Researcher: The target is a helix-turn-helix protein from Alcaligenaceae: MREPFDFSGLRAKQEWLILYMGWRPGQKYPDGSPWPQPSKPTVRKLIERGLMEAVEVKQNSGRFLLTVTEYRVPLHVHAAFCLTCGPDEDGATHA

The starting minibinder is: SLSKKEKKEYRKQGRKLRRIFRKIGKYEKKLDELEENANKMSPKEKERKIDKTDEKLDKLYKKAFKIERHLQMLYLLAQ

Modeller: Every structure and outcome here is a computed prediction, not a laboratory measurement.

Researcher: Does R18S+F21T favour or disfavour complex formation?

Modeller: Neither, by prediction, so the starting design remains the current lead. In the binder's first helix, Ser18 only grazes the target's Ser33, where arginine rested. Thr21 keeps the target's Tyr29 and Pro36 but loses Trp16 and Ser33. Binder Leu17 now meets Tyr29, perhaps compensating.

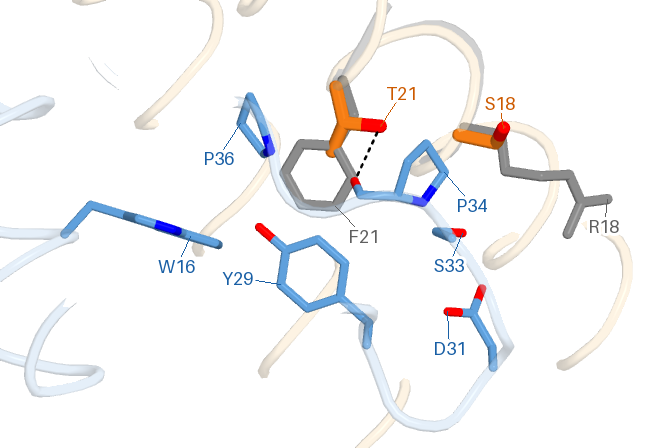
R18S+F21T near target Trp16, Tyr29, Ser33 and Pro36, with old side chains gray, new ones orange and target residues blue. Here and below, any dashes link polar atoms that lie close in one sampled model; the text counts only contacts that most of the models share.

Researcher: Would D32I+R69K leave binding unaffected?

Modeller: No, predicted binding drops sharply, with no reliable placement of the binder. Its Asp32 lay against target Ser39 and hydrogen-bonded to the Lys40 backbone, while its Arg69 only brushed target His94. Isoleucine's side chain cannot hydrogen-bond, a possible cause, though the edits aren't separated.

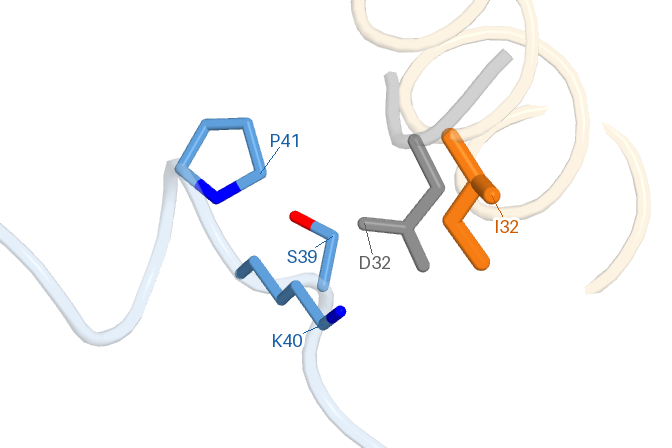
D32I, overlaid on the earlier pose, beside target Ser39, Lys40 and Pro41.

Researcher: What is the net effect of D32N+E68N?

Modeller: A predicted gain, making this the current lead. Binder Asn32 preserves the aspartate's contacts. In the second helix, Glu68 hardly reached target Tyr20 and Pro30, whereas Asn68 sits against Trp16 and hydrogen-bonds to Tyr20. A neutral amide may suit this aromatic patch better than a charge, but either edit could contribute.

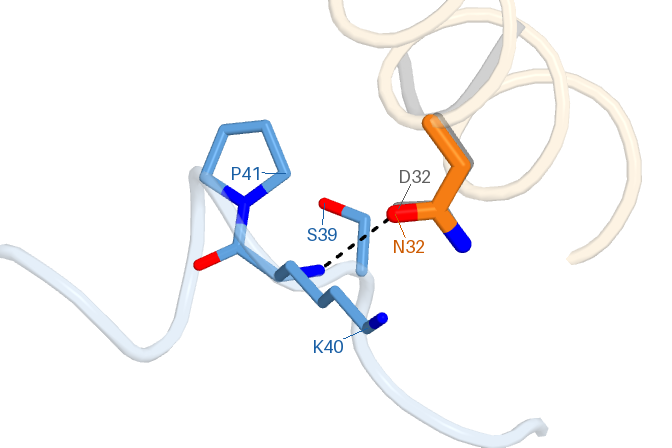
D32N beside target Ser39, Lys40 and Pro41.

Researcher: Does L17M+Y61F+A64L hurt or help?

Modeller: It hurts predicted binding and is dropped. Binder Met17 rests on target Tyr29 and Ser33, where leucine only skimmed Asp31 and Ser33. Binder Phe61 keeps the tyrosine's partners, Ala12, Lys13 and Trp16, and Leu64 meets Trp16 as alanine did. These contacts don't explain the loss.

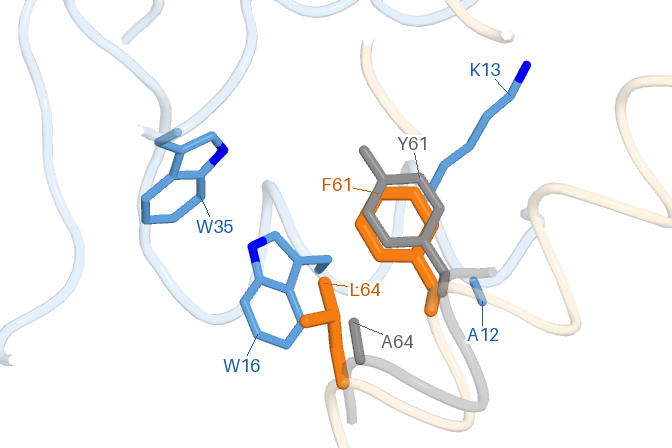
Y61F+A64L with target Ala12, Lys13, Trp16 and Trp35.

Researcher: Would N32Y+D54N make a stronger or weaker binder?

Modeller: Much weaker, as modelled, with no dependable pose. Binder Asp54, in the second helix, formed salt bridges with target Arg11 and Lys13, which neutral asparagine cannot. Tyrosine may also be too bulky for Asn32's place by the target's Lys40 backbone.

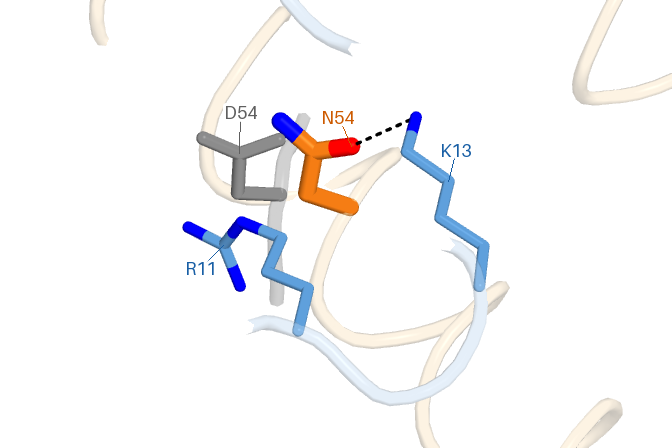
D54N with target Arg11 and Lys13.

Researcher: True or false: F21L+Y61F+A64L boosts affinity.

Modeller: True, predicted affinity rises, and this becomes the current lead. Binder Leu21 keeps target Tyr29 and Pro36 while giving up Trp16 and Ser33; Phe61 and Leu64 both add Pro36. Binder Arg18 gains a salt bridge with target Asp31, though binder Ile24 leaves Pro36 and Glu28 no longer nestles against target Thr42.

Y61F+A64L also appeared in round four, with L17M instead of F21L. Perhaps shrinking position 21 makes room for Leu64, or the methionine was the liability.

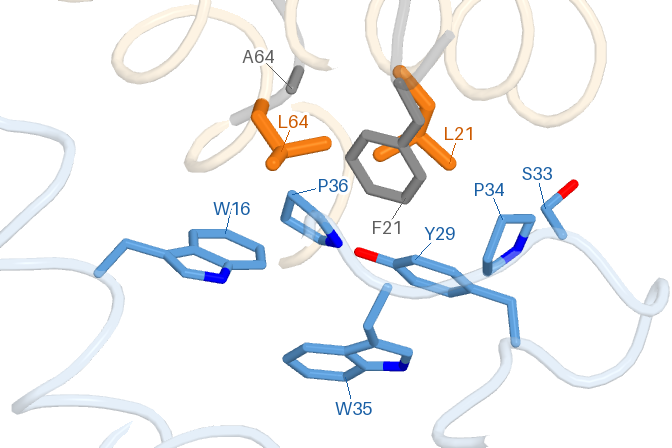
F21L+A64L near target Trp16, Tyr29 and Pro36.

Researcher: Is complex formation favoured by L17M+D58Q?

Modeller: It is strongly disfavoured in the prediction, which settles on no trustworthy pose. Binder Leu17 lay on target Tyr29. Binder Asp58 paired with target Arg11 and hydrogen-bonded to the Ala12 backbone; glutamine is longer and uncharged, so it may fit neither role.

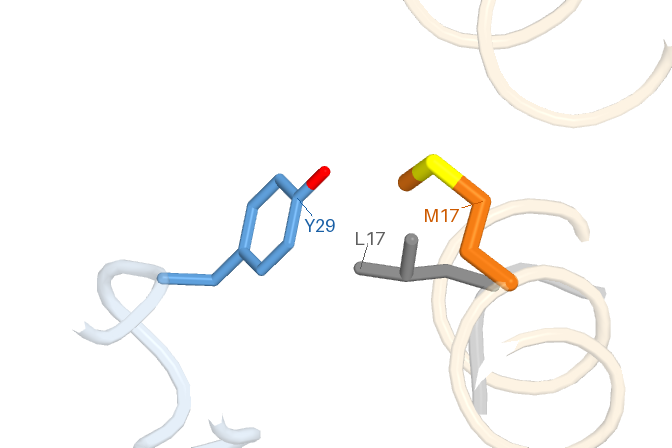
L17M, overlaid on the earlier pose, beside target Tyr29.

Researcher: Is binding unchanged by L17M+D54L+Q72T?

Modeller: No, it is expected to fall steeply, and the binder's position becomes uncertain. Binder Gln72 scarcely reached target Tyr20, and Met17 has held a pose before. I suspect Leu54, which offers hydrocarbon where target Arg11 and Lys13 had a negative partner.

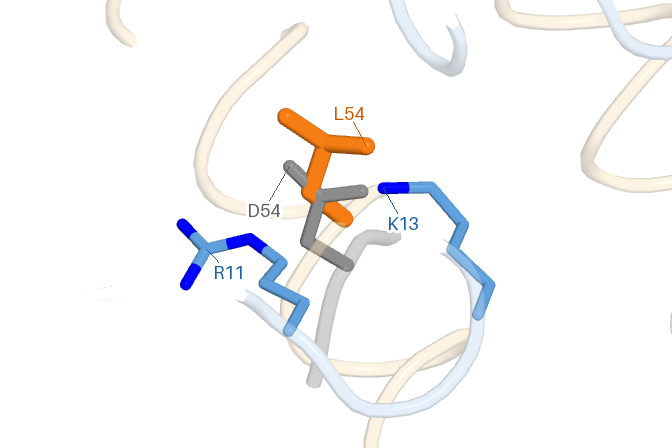
D54L with target Arg11 and Lys13.

Researcher: What does L17M+E28H do overall?

Modeller: It brings a large predicted loss, without a credible pose. Besides altering the Tyr29 contact, it removes the binder's Glu28, which lay along target Pro38 and Ser39 and hydrogen-bonded to Thr42 and to Ser39's side chain and backbone. A rigid histidine ring probably cannot reproduce that network.

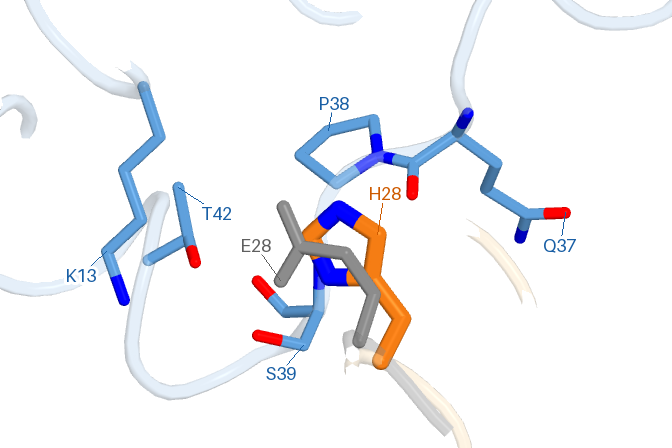
E28H, overlaid on the earlier pose, near target Pro38, Ser39 and Thr42.

Researcher: Does E35D+D51Q help or hurt?

Modeller: It helps predicted binding and becomes the current lead. The binder's shorter Asp35 retains the contact with target Pro41 and the salt bridge to Arg44. Binder Gln51, like the aspartate before it, only skirts target Arg11. Binder Asn68 now also leans on Tyr20, but the edited sites offer no clear explanation.

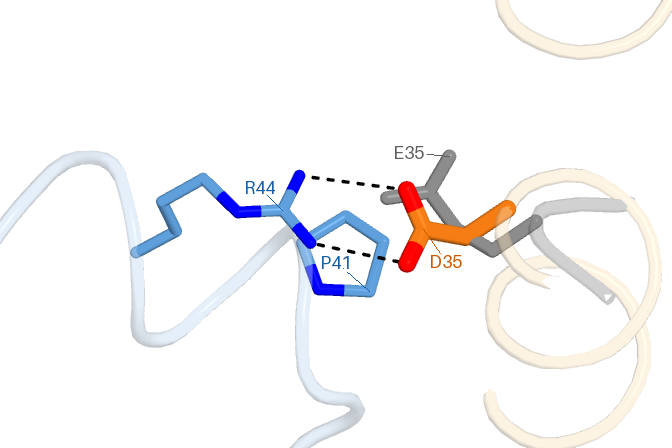
E35D with target Pro41 and Arg44.

Researcher: Would you call E55D+D58Q stronger or weaker?

Modeller: Far weaker by prediction, with no convincing pose. Binder Glu55 was at the fringe of target Arg11 and keeps its charge as aspartate. Losing binder Asp58's hold on Arg11 and the Ala12 backbone seems the likelier cause.

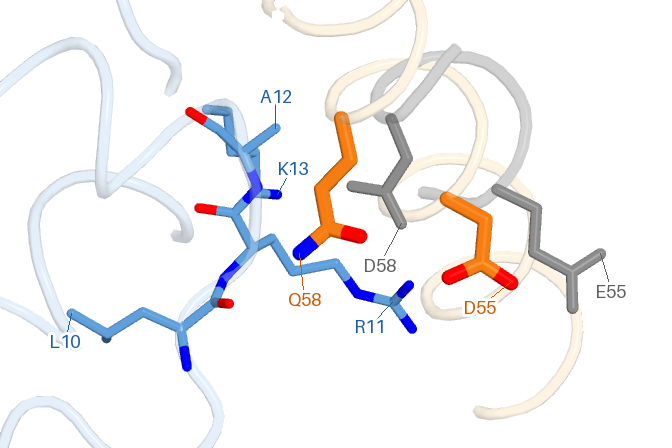
E55D+D58Q, overlaid on the earlier pose, near target Arg11, Ala12 and Lys13.

Researcher: True or false: L17M+D58Q raises the affinity of the current lead.

Modeller: False; computed affinity plunges and the pose is unresolved, as in round seven. The latest improvement evidently cannot offset changing both binder Leu17, against target Tyr29, and binder Asp58, against Arg11.

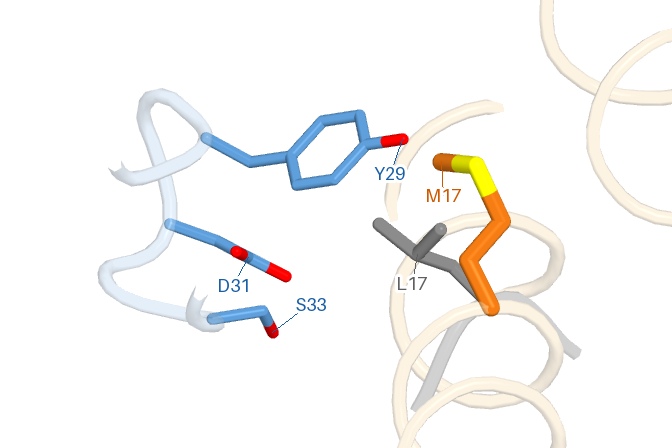
L17M, overlaid on the earlier pose, near target Tyr29, Asp31 and Ser33.

Researcher: Does E28L+N68S favour the complex?

Modeller: It heavily disfavours the modelled complex, leaving no reliable pose. Leucine cannot make binder Glu28's hydrogen bonds to target Ser39 and Thr42. Binder Asn68 sat among target Trp16, Tyr20 and Tyr29, hydrogen-bonding to the tyrosines, and serine may be too short for that. Either change could be responsible.

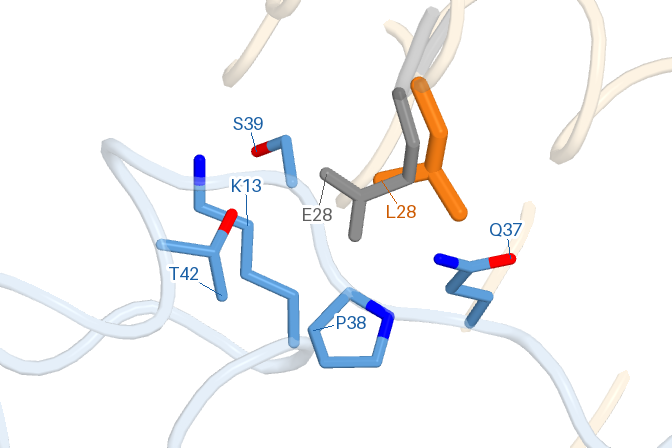
E28L, overlaid on the earlier pose, near target Pro38, Ser39 and Thr42.

Researcher: Would binding be unaffected by D58Q+H70K+Q72T?

Modeller: No, predicted binding drops severely, and the binder finds no clear placement. Its His70 and Gln72 had no consistent target contact, so suspicion falls on removing Asp58's charge beside target Arg11, although indirect effects remain possible.

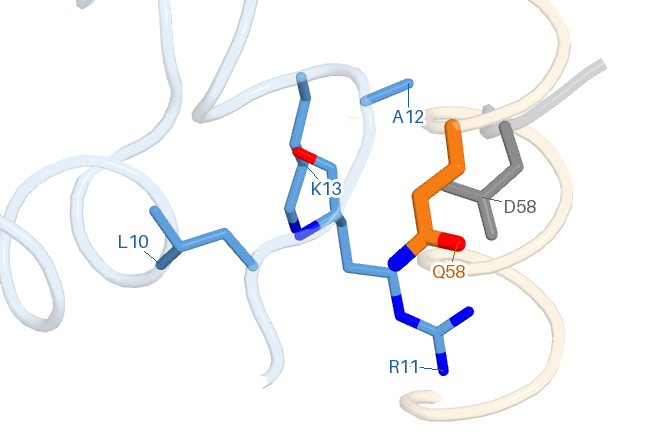
D58Q, overlaid on the earlier pose, near target Arg11, Ala12 and Lys13.

Researcher: What is the net effect of L21F+D54L?

Modeller: A large computed loss, again without a dependable pose. Restoring phenylalanine at binder position 21 might crowd target Tyr29 and Pro36 now that Leu64 is present. Leu54 also forfeits the salt bridges to target Arg11 and Lys13, and every variant lacking Asp54 has fared badly.

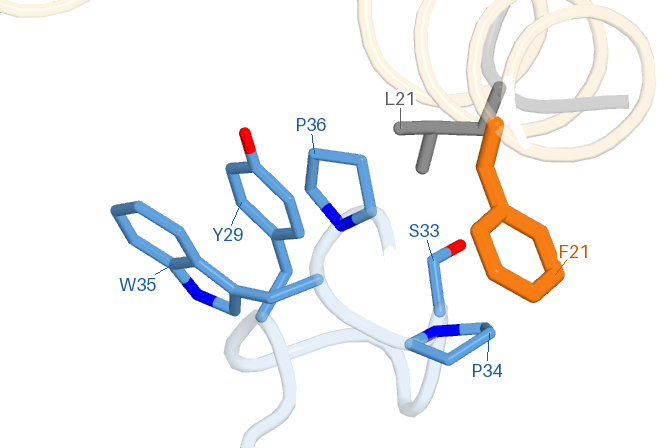
L21F, overlaid on the earlier pose, near target Tyr29, Trp35 and Pro36.

Researcher: Does L17M+E55D+D58Q hurt or help?

Modeller: It hurts predicted binding greatly, and no firm pose emerges. Binder Leu17 rested on target Tyr29, Glu55 grazed Arg11, and Asp58 held Arg11 and the Ala12 backbone. Keeping an acid at 55 apparently cannot replace the one at 58.

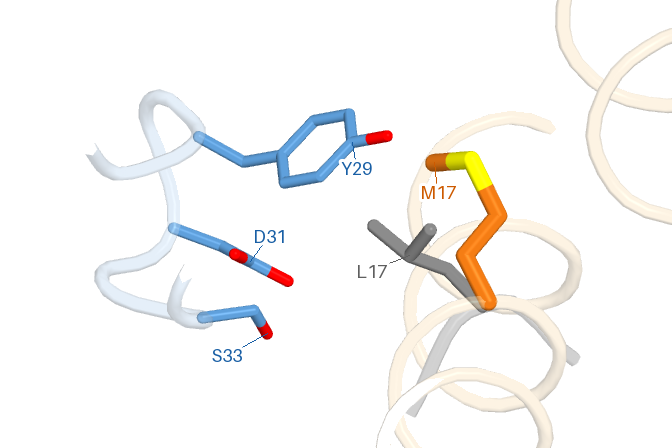
L17M, overlaid on the earlier pose, with target Tyr29, Asp31 and Ser33.

Researcher: Is the binder stronger or weaker with L17M+E55D?

Modeller: Weaker, as predicted, though it keeps a pose. Binder Met17 still meets target Tyr29, Asp55 gains a salt bridge with Arg11, and Ile24 regains Pro36. However, binder Phe61 and Leu64 slip off Pro36, and Asn68 no longer leans on Tyr20, which may outweigh those gains. The previous round differs only by D58Q, so that edit accounts for losing the pose there.

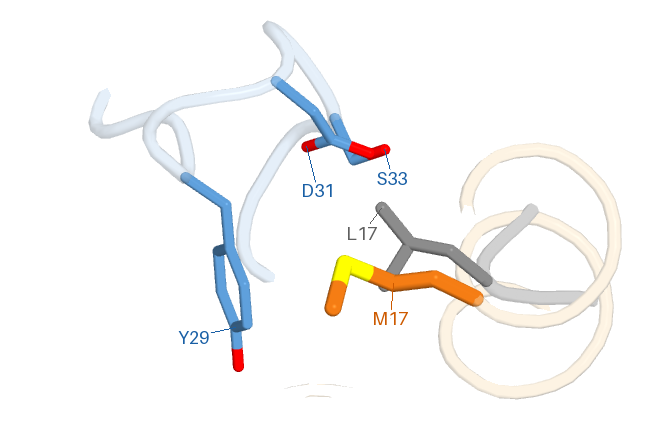
L17M near target Tyr29, Asp31 and Ser33.

Researcher: Which design is best overall?

Modeller: The lead from round ten, which carries F21L+D32N+E35D+D51Q+Y61F+A64L+E68N and is predicted to bind far better than the start: SLSKKEKKEYRKQGRKLRRILRKIGKYEKKLNELDENANKMSPKEKERKIQKTDEKLDKLFKKLFKINRHLQMLYLLAQ

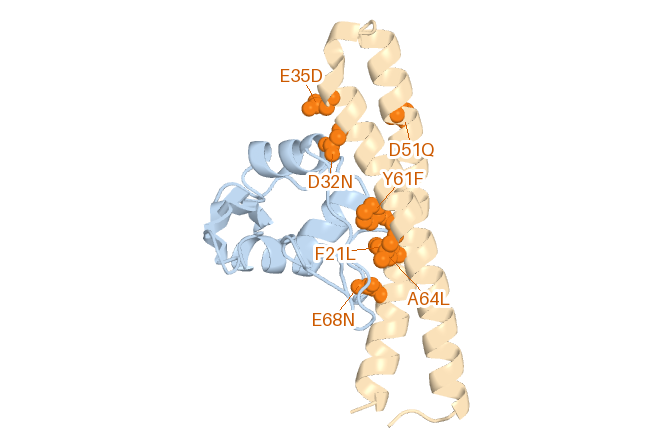
The final complex, with the target pale blue, the binder pale orange and side chains that differ from the start as orange spheres.

Researcher: What does this target want from a binder?

Modeller: The predictions favour acids facing its basic residues: binder Asp58 at Arg11 and the Ala12 backbone, Asp54 at Arg11 and Lys13, and Asp35 at Arg44. Along the target's Ser39 to Thr42 stretch, they favour hydrogen-bonding side chains, Glu28 and the compact Asn32.

Around the target's Trp16, Tyr29 and Pro36, they favour a nonpolar cluster of binder Leu17, Leu21, Phe61 and Leu64, with Asn68 bonding to Tyr20 and Tyr29. The final model also places binder Phe65 on target Trp16 and Leu19, and pairs binder Arg18 with target Asp31 and Arg69 with Asp88 and Asp90.

The predictions argue most clearly against neutralising Asp58. Replacing Asp54 or Glu28, putting isoleucine or tyrosine at 32, and using methionine at 17 also look best avoided, though each was tried only alongside other edits.